User: The target is chaperone modulatory protein CbpM.

Target sequence: MLTINDVFELSELSEDEIAAIAEHEHIPQICAAEYGYYLCHTEGGTPALHRIILDDIEAARAAGHHEKAERLRAVLRKFVQEHRELLNTSQAE

Starting minibinder: SVNRLLSLIYLIYIYIINVLKKGGVTKEELEQYMAIDKITSNIKRDLYKKGKIKTKKQKKDFKKAIKLSKEFKKILKEVDRKLN

Predicted complex (target, then binder):
Amino acid sequence: MLTINDVFELSELSEDEIAAIAEHEHIPQICAAEYGYYLCHTEGGTPALHRIILDDIEAARAAGHHEKAERLRAVLRKFVQEHRELLNTSQAE
Amino acid sequence: SVNRLLSLIYLIYIYIINVLKKGGVTKEELEQYMAIDKITSNIKRDLYKKGKIKTKKQKKDFKKAIKLSKEFKKILKEVDRKLN
């Protein structure tokens, strides 16, 4: 009954966001789903997740993985669109 | 919400306990599961420290997560011993 997909769905994160966190933190995707949900629902966590995706974009670009970098930029754009209010509040501080 | 985060913590422990009980776990996989325990424990500690565990249901669920964490750590140690 319990599956890894149940964890991913409860996290409210996309698979691409989960993968970005997992890569950045060097942790399994199931843990990244937990951590990402926690970040998005903790003060200061949404800007931290934004930084994580930015760091992954730069790492992919620096490694020459330009298709991956493009996918991550699309993930970041959607993330920013979905969390604009929280990101603006963090910036004001 | 806190309720969903507690549910995620519970599901992660149950999922990994079932994987560990199936066997065939490599040493590298075991190290990853130990890292998950560290992150999950830090999240639990943060929720408690910041007073996020408020309702009677949340307190009950938090106690269940602590009990499950102890079982998880015991199983991790047992698997680690068998791999060495």
């Amino acid at each position: 009954m319990l599956t890894i997909n149940d964890v991913f769905e409860l996290s409210e994160l996309s698979e691409d966001e989960i993968a970005a966190i997992a890569e950045h933190e060097h942790i399994p995707q199931i843990c990244a789903a937990e951590y990402g949900y926690y970040l998005c629902h903790t003060e200061g966590g949404t800007p931290a997740l934004h930084r994580i995706i930015l760091d992954d974009i730069e790492a992919a670009r620096a490694a020459g993985h330009h298709e991956k970098a493009e996918r991550l930029r699309a993930v970041l754009r959607k993330f920013v669109q979905e969390h604009r209010e929280l990101l603006n509040t963090s910036q004001a501080e | 919400s806190v309720n969903r985060l507690l549910s995620l913590i519970y599901l992660i422990y149950i999922y990994i306990i079932n994987v560990l009980k199936k066997g065939g776990v490599t040493k590298e996989e075991l190290e990853q599961y130990m890292a998950i325990d560290k992150i999950t424990s830090n999240i639990k500690r943060d929720l408690y420290k910041k007073g996020k565990i408020k309702t009677k249901k949340q307190k009950k669920d938090f106690k269940k997560a602590i009990k499950l964490s102890k079982e998880f750590k015991k199983i991790l140690k047992e698997v680690d011993r068998k791999l060495n």

Every structure here, and every gain, loss or lack of change in binding, is computed rather than measured. What does the binder swap I43M do in the first round?

Advisor: With I43M, the design is predicted to bind more weakly. Ile43, on the binder's second helix, rests against target Glu34 and Tyr38. The methionine variant cannot be placed reliably, so its contacts offer no explanation.

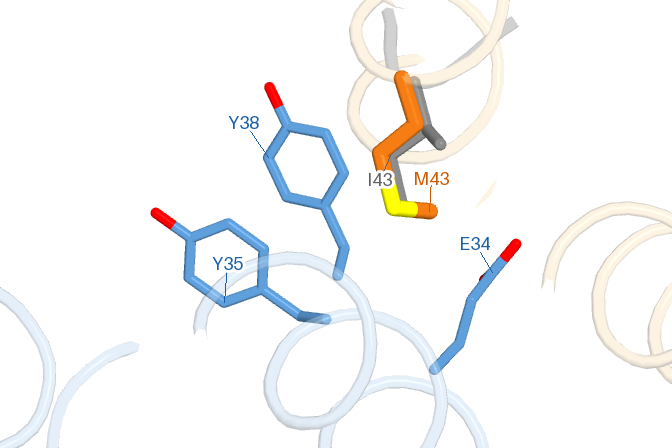
I43M is shown with the old side chain in gray, the new one in orange, and target Glu34, Tyr35 and Tyr38 in blue. Dashes in these pictures mark polar contacts in a single prediction; the text follows the consensus of the predictions, so the two can differ.

User: What about L8S, on the first helix?

Advisor: L8S is also predicted to bind more weakly. Leu8 nestles against target Val7, Leu10 and Tyr37, whereas the serine variant has no dependable binding arrangement. Serine is probably too small and polar for this hydrophobic patch.

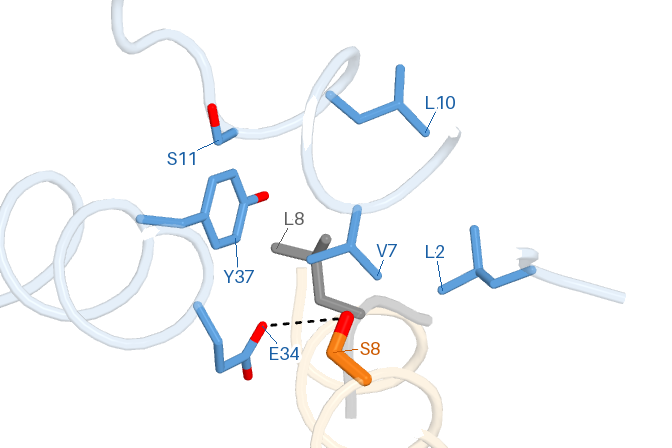
L8S is shown among target residues including Val7, Leu10 and Tyr37.

User: How does I9H fare?

Advisor: Predicted binding is about the same, so the start remains the running best. Ile9 on the first helix only grazes target Glu34, while histidine hydrogen-bonds to it. Binder Thr40 loses its own bond to that glutamate, so one bond may simply replace another.

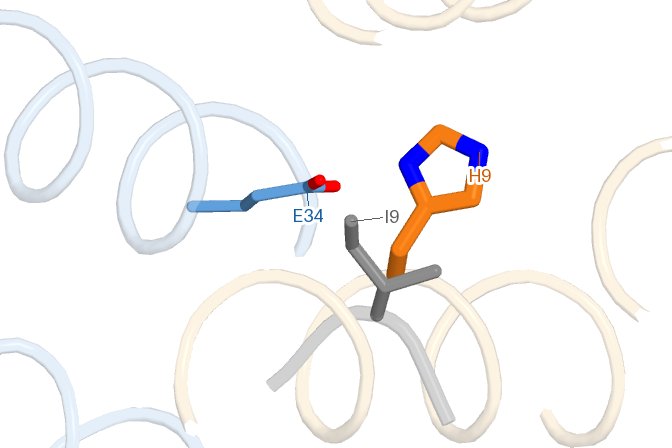
I9H is shown beside target Glu34.

User: And L11K?

Advisor: This variant is predicted to bind more weakly. Leu11 on the first helix touches target Leu2 and Leu10, and with lysine the binder's placement becomes uncertain. A charge is likely unwelcome between those nonpolar side chains.

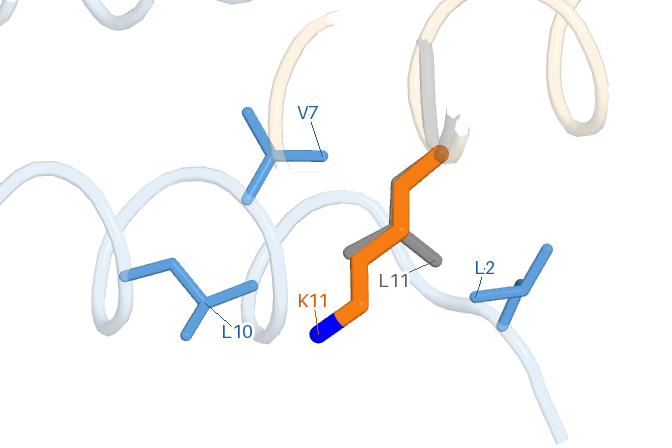
L11K is laid onto the earlier design's pose, near target Leu2, Val7 and Leu10.

User: What happens with L5D?

Advisor: Weaker binding is predicted again. Leu5, early in the first helix, lies against target Tyr37 and Tyr38. The aspartate variant yields no trustworthy pose, plausibly because a short, charged side chain covers aromatic rings poorly.

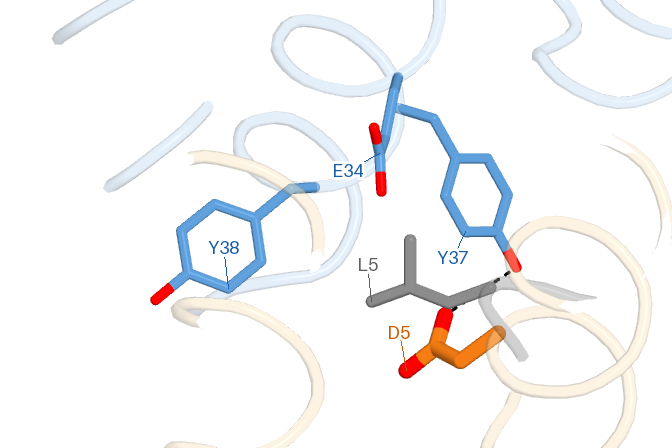
L5D is shown with target Glu34, Tyr37 and Tyr38.

User: What does I12V do?

Advisor: The I12V design is predicted to bind far more tightly and becomes the running best. Ile12 on the first helix meets target Val7, Ile30 and Glu34. Valine, one carbon smaller, keeps the latter two, and binder Ile9 settles against Glu34. Relief of crowding is possible, though the contacts alone do not explain so large a gain.

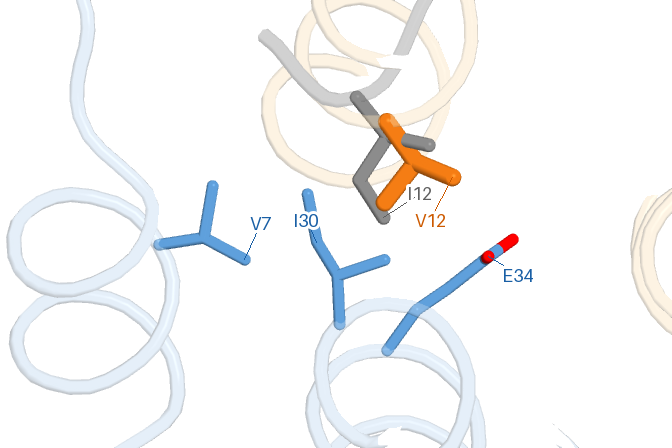
I12V is shown with target Val7, Ile30 and Glu34.

User: With Val12 carried forward, how does Q32F compare?

Advisor: It is predicted to bind more weakly. Gln32 on the second helix touches target Pro28, and phenylalanine also reaches His26 and Ile27 in the same loop. The broader contact leaves the loss unexplained.

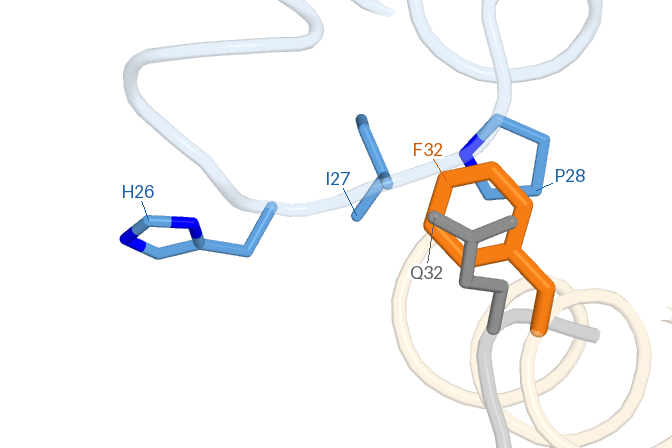
Q32F is shown with target His26, Ile27 and Pro28.

User: What about R4L?

Advisor: R4L weakens predicted binding. Arg4 on the first helix forms a salt bridge with target Glu12 and a hydrogen bond to the backbone of target Leu10. Leucine still touches target Leu10 and Tyr37 but makes neither polar link, which probably accounts for the loss.

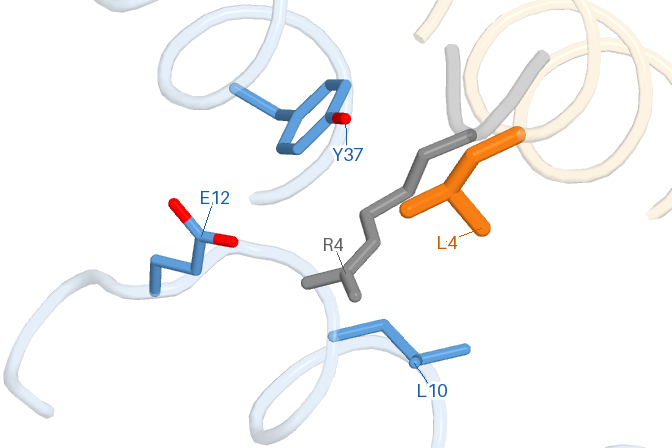
R4L is shown with target Leu10, Glu12 and Tyr37.

User: And R4K at the same position?

Advisor: Predicted binding is essentially unchanged, and the running best keeps Arg4. Lysine preserves both the salt bridge and the backbone hydrogen bond, suggesting that either long, positive side chain can serve.

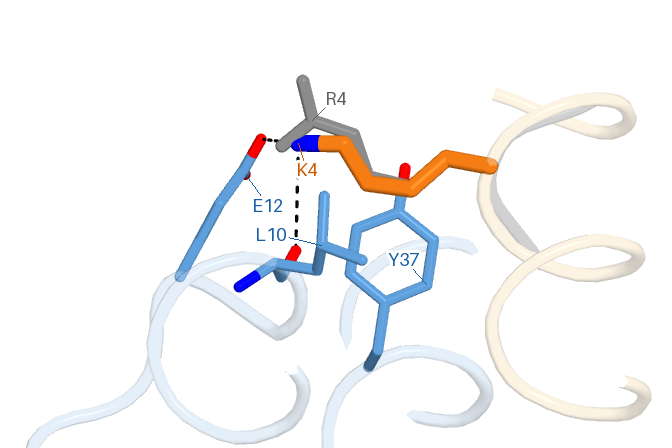
R4K is shown with target Leu10, Glu12 and Tyr37.

User: What does I43M do now that Val12 is present?

Advisor: In this round it is predicted to bind about as tightly as the running best, and it is not kept. Methionine touches target Glu34, Tyr35 and Tyr38, just as isoleucine does. The contrast with the first round suggests that a swap's cost depends on the rest of the interface.

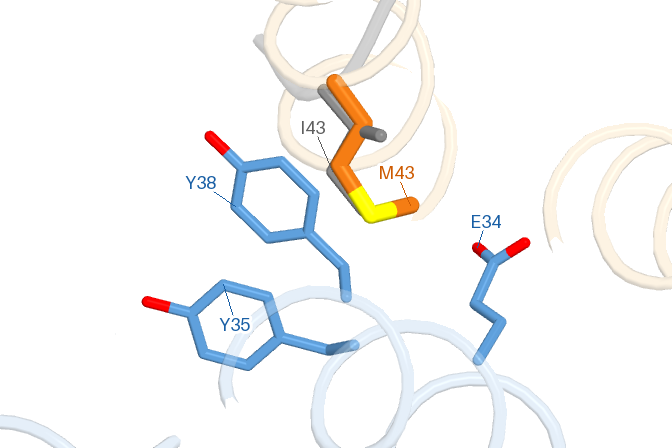
I43M is shown with target Glu34, Tyr35 and Tyr38.

User: How about I43K?

Advisor: That design is predicted to bind more weakly. Lysine gains a salt bridge to target Glu34 but loses touch with target Tyr35, and binder Ile39, Thr40 and Asp46 also give up some contact. The charge pair apparently cannot repay the lost packing.

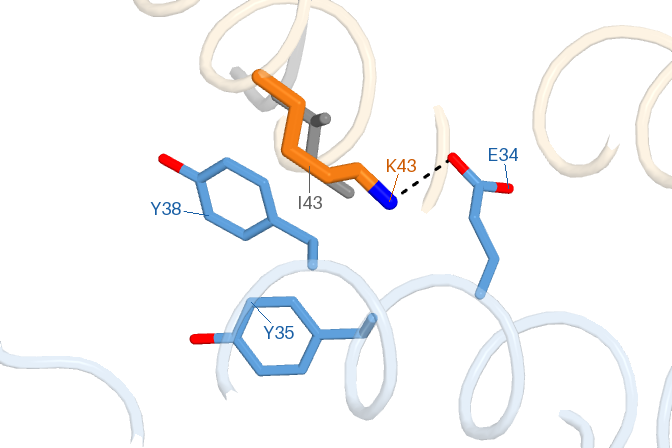
I43K is shown with target Glu34, Tyr35 and Tyr38.

User: What comes of A35R?

Advisor: A35R is predicted to bind more tightly and joins Val12 in the running best. Ala35 on the second helix scarcely reaches target Ile27. Arginine lies along target His26 and hydrogen-bonds to the backbones of target Glu25 and His26, so its length and hydrogen-bond donors likely supply an extra anchor.

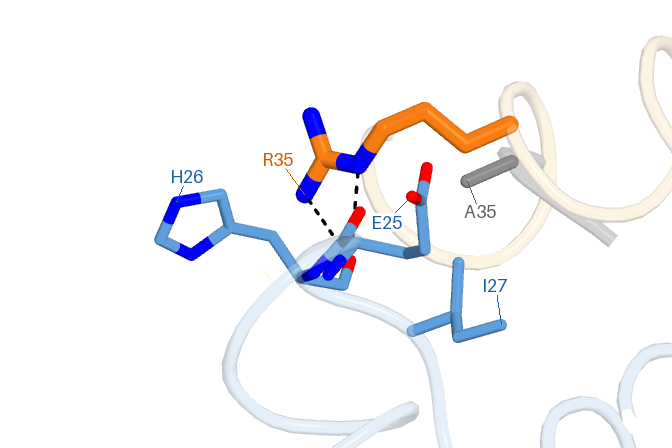
A35R is shown with target Glu25, His26 and Ile27.

User: What does R4A do to that design?

Advisor: It is predicted to bind more weakly. Alanine retains only the contact with target Tyr37, losing the links to target Leu10 and Glu12. Together with the leucine and lysine variants, this points to the value of a positive hydrogen-bond donor here.

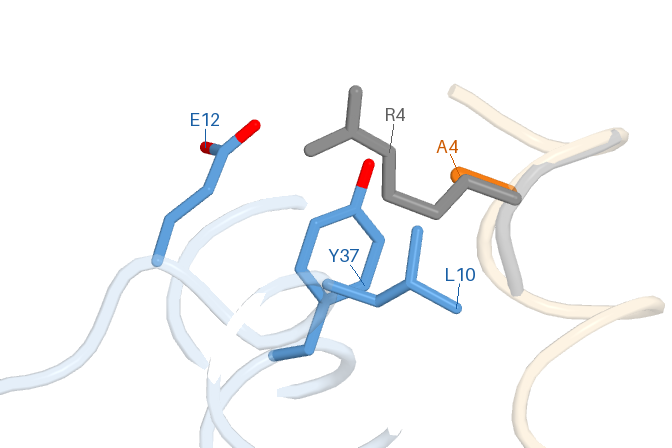
R4A is shown with target Leu10, Glu12 and Tyr37.

User: And L11P?

Advisor: Far weaker binding is predicted. Proline touches target Leu2 and Val7, as Leu11 now does, but binder Thr40 loses its hold on target Glu34. Proline lacks the backbone hydrogen that a helix relies on, so it may distort the first helix and unsettle the wider interface.

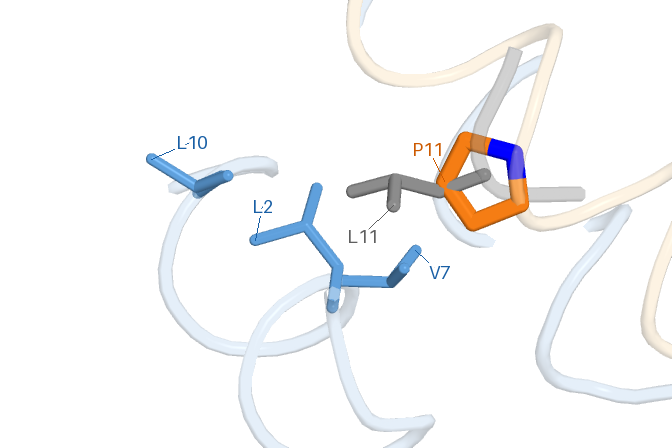
L11P is shown with target Leu2, Val7 and Leu10.

User: How does S1W fare?

Advisor: With S1W, the binder is predicted to bind more weakly. Ser1, in the loop at the start of the chain, makes a backbone hydrogen bond to target Tyr37. Tryptophan instead leans on target Tyr37 and His41, which seems a poor trade for that bond.

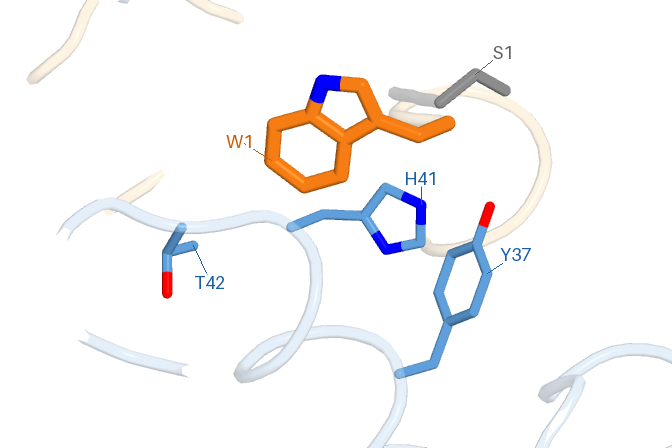
S1W is shown with target Tyr37, His41 and Thr42.

User: What about L11F?

Advisor: Predicted binding stays level, so Leu11 remains. Phenylalanine keeps the contacts with target Leu2 and Val7 and adds target Thr3, Ile4 and Ile30. The site appears to accept a larger hydrophobic group without rewarding it.

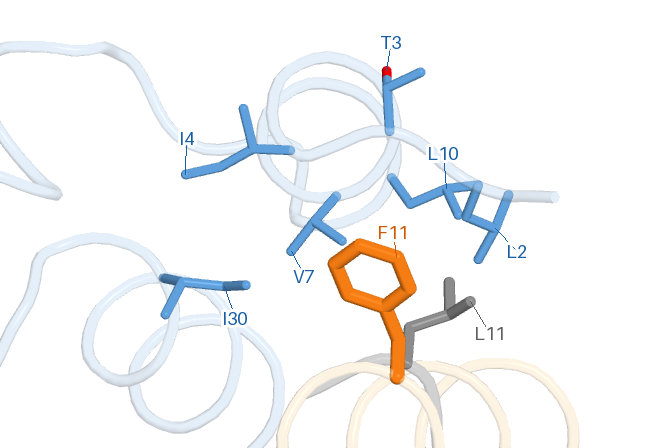
L11F is shown with target Leu2, Thr3, Ile4, Val7, Leu10 and Ile30.

User: What does I36A do?

Advisor: I36A is predicted to bind more tightly and becomes the running best. Ile36 on the second helix meets target Ile27, Pro28 and Cys31, and alanine gives up Pro28. Binder Ile16 now reaches target Cys31 and binder Ile39 reaches target Glu25, while binder Val12 and Ile43 lose contact with target Glu34. The smaller side chain may let the helices settle into a better fit.

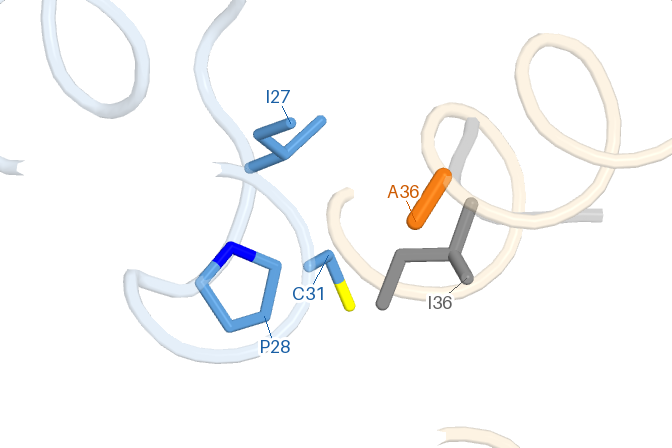
I36A is shown with target Ile27, Pro28 and Cys31.

User: Which design ranks highest overall?

Advisor: The one carrying I12V, A35R and I36A, which is predicted to bind far more tightly than the start, with a confidently modelled interface.

Its sequence: SVNRLLSLIYLVYIYIINVLKKGGVTKEELEQYMRADKITSNIKRDLYKKGKIKTKKQKKDFKKAIKLSKEFKKILKEVDRKLN

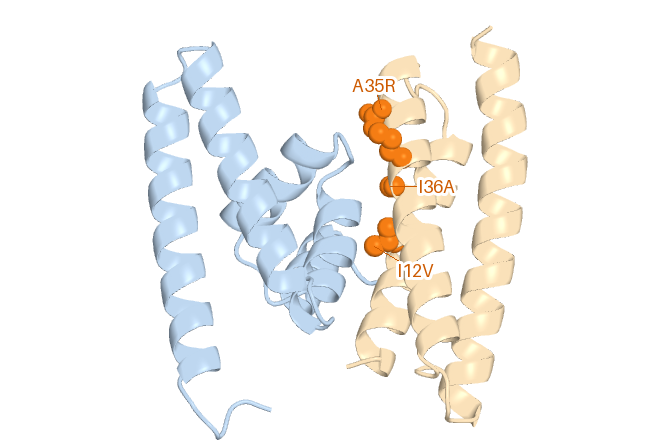
The whole final complex is shown with the target in pale blue, the binder in pale orange and the side chains changed by I12V, A35R and I36A as orange spheres.

User: So what does this target want from a binder?

Advisor: The predictions favor a hydrophobic face on the first helix, with Leu5, Leu8 and Leu11 covering target Leu2, Val7, Leu10, Tyr37 and Tyr38. They also favor arginine or lysine at binder position 4, linking to target Glu12 and the Leu10 backbone.

On the second helix, they favor Arg35 reaching the backbone of target His26, and a nonpolar residue at position 43 against target Tyr35 and Tyr38. Binder Thr40 and Asp46 hydrogen-bond to target Glu34 and Tyr38 respectively, though no swap tests them. Near target Ile27, Ile30 and Cys31, smaller side chains do better than isoleucine: valine at binder position 12 and alanine at 36.

The predictions argue against charged or small polar residues on the hydrophobic face, proline within the first helix, loss of the positive charge at position 4, and large aromatics at positions 1 and 32. Touching more of the target does not by itself bring tighter predicted binding.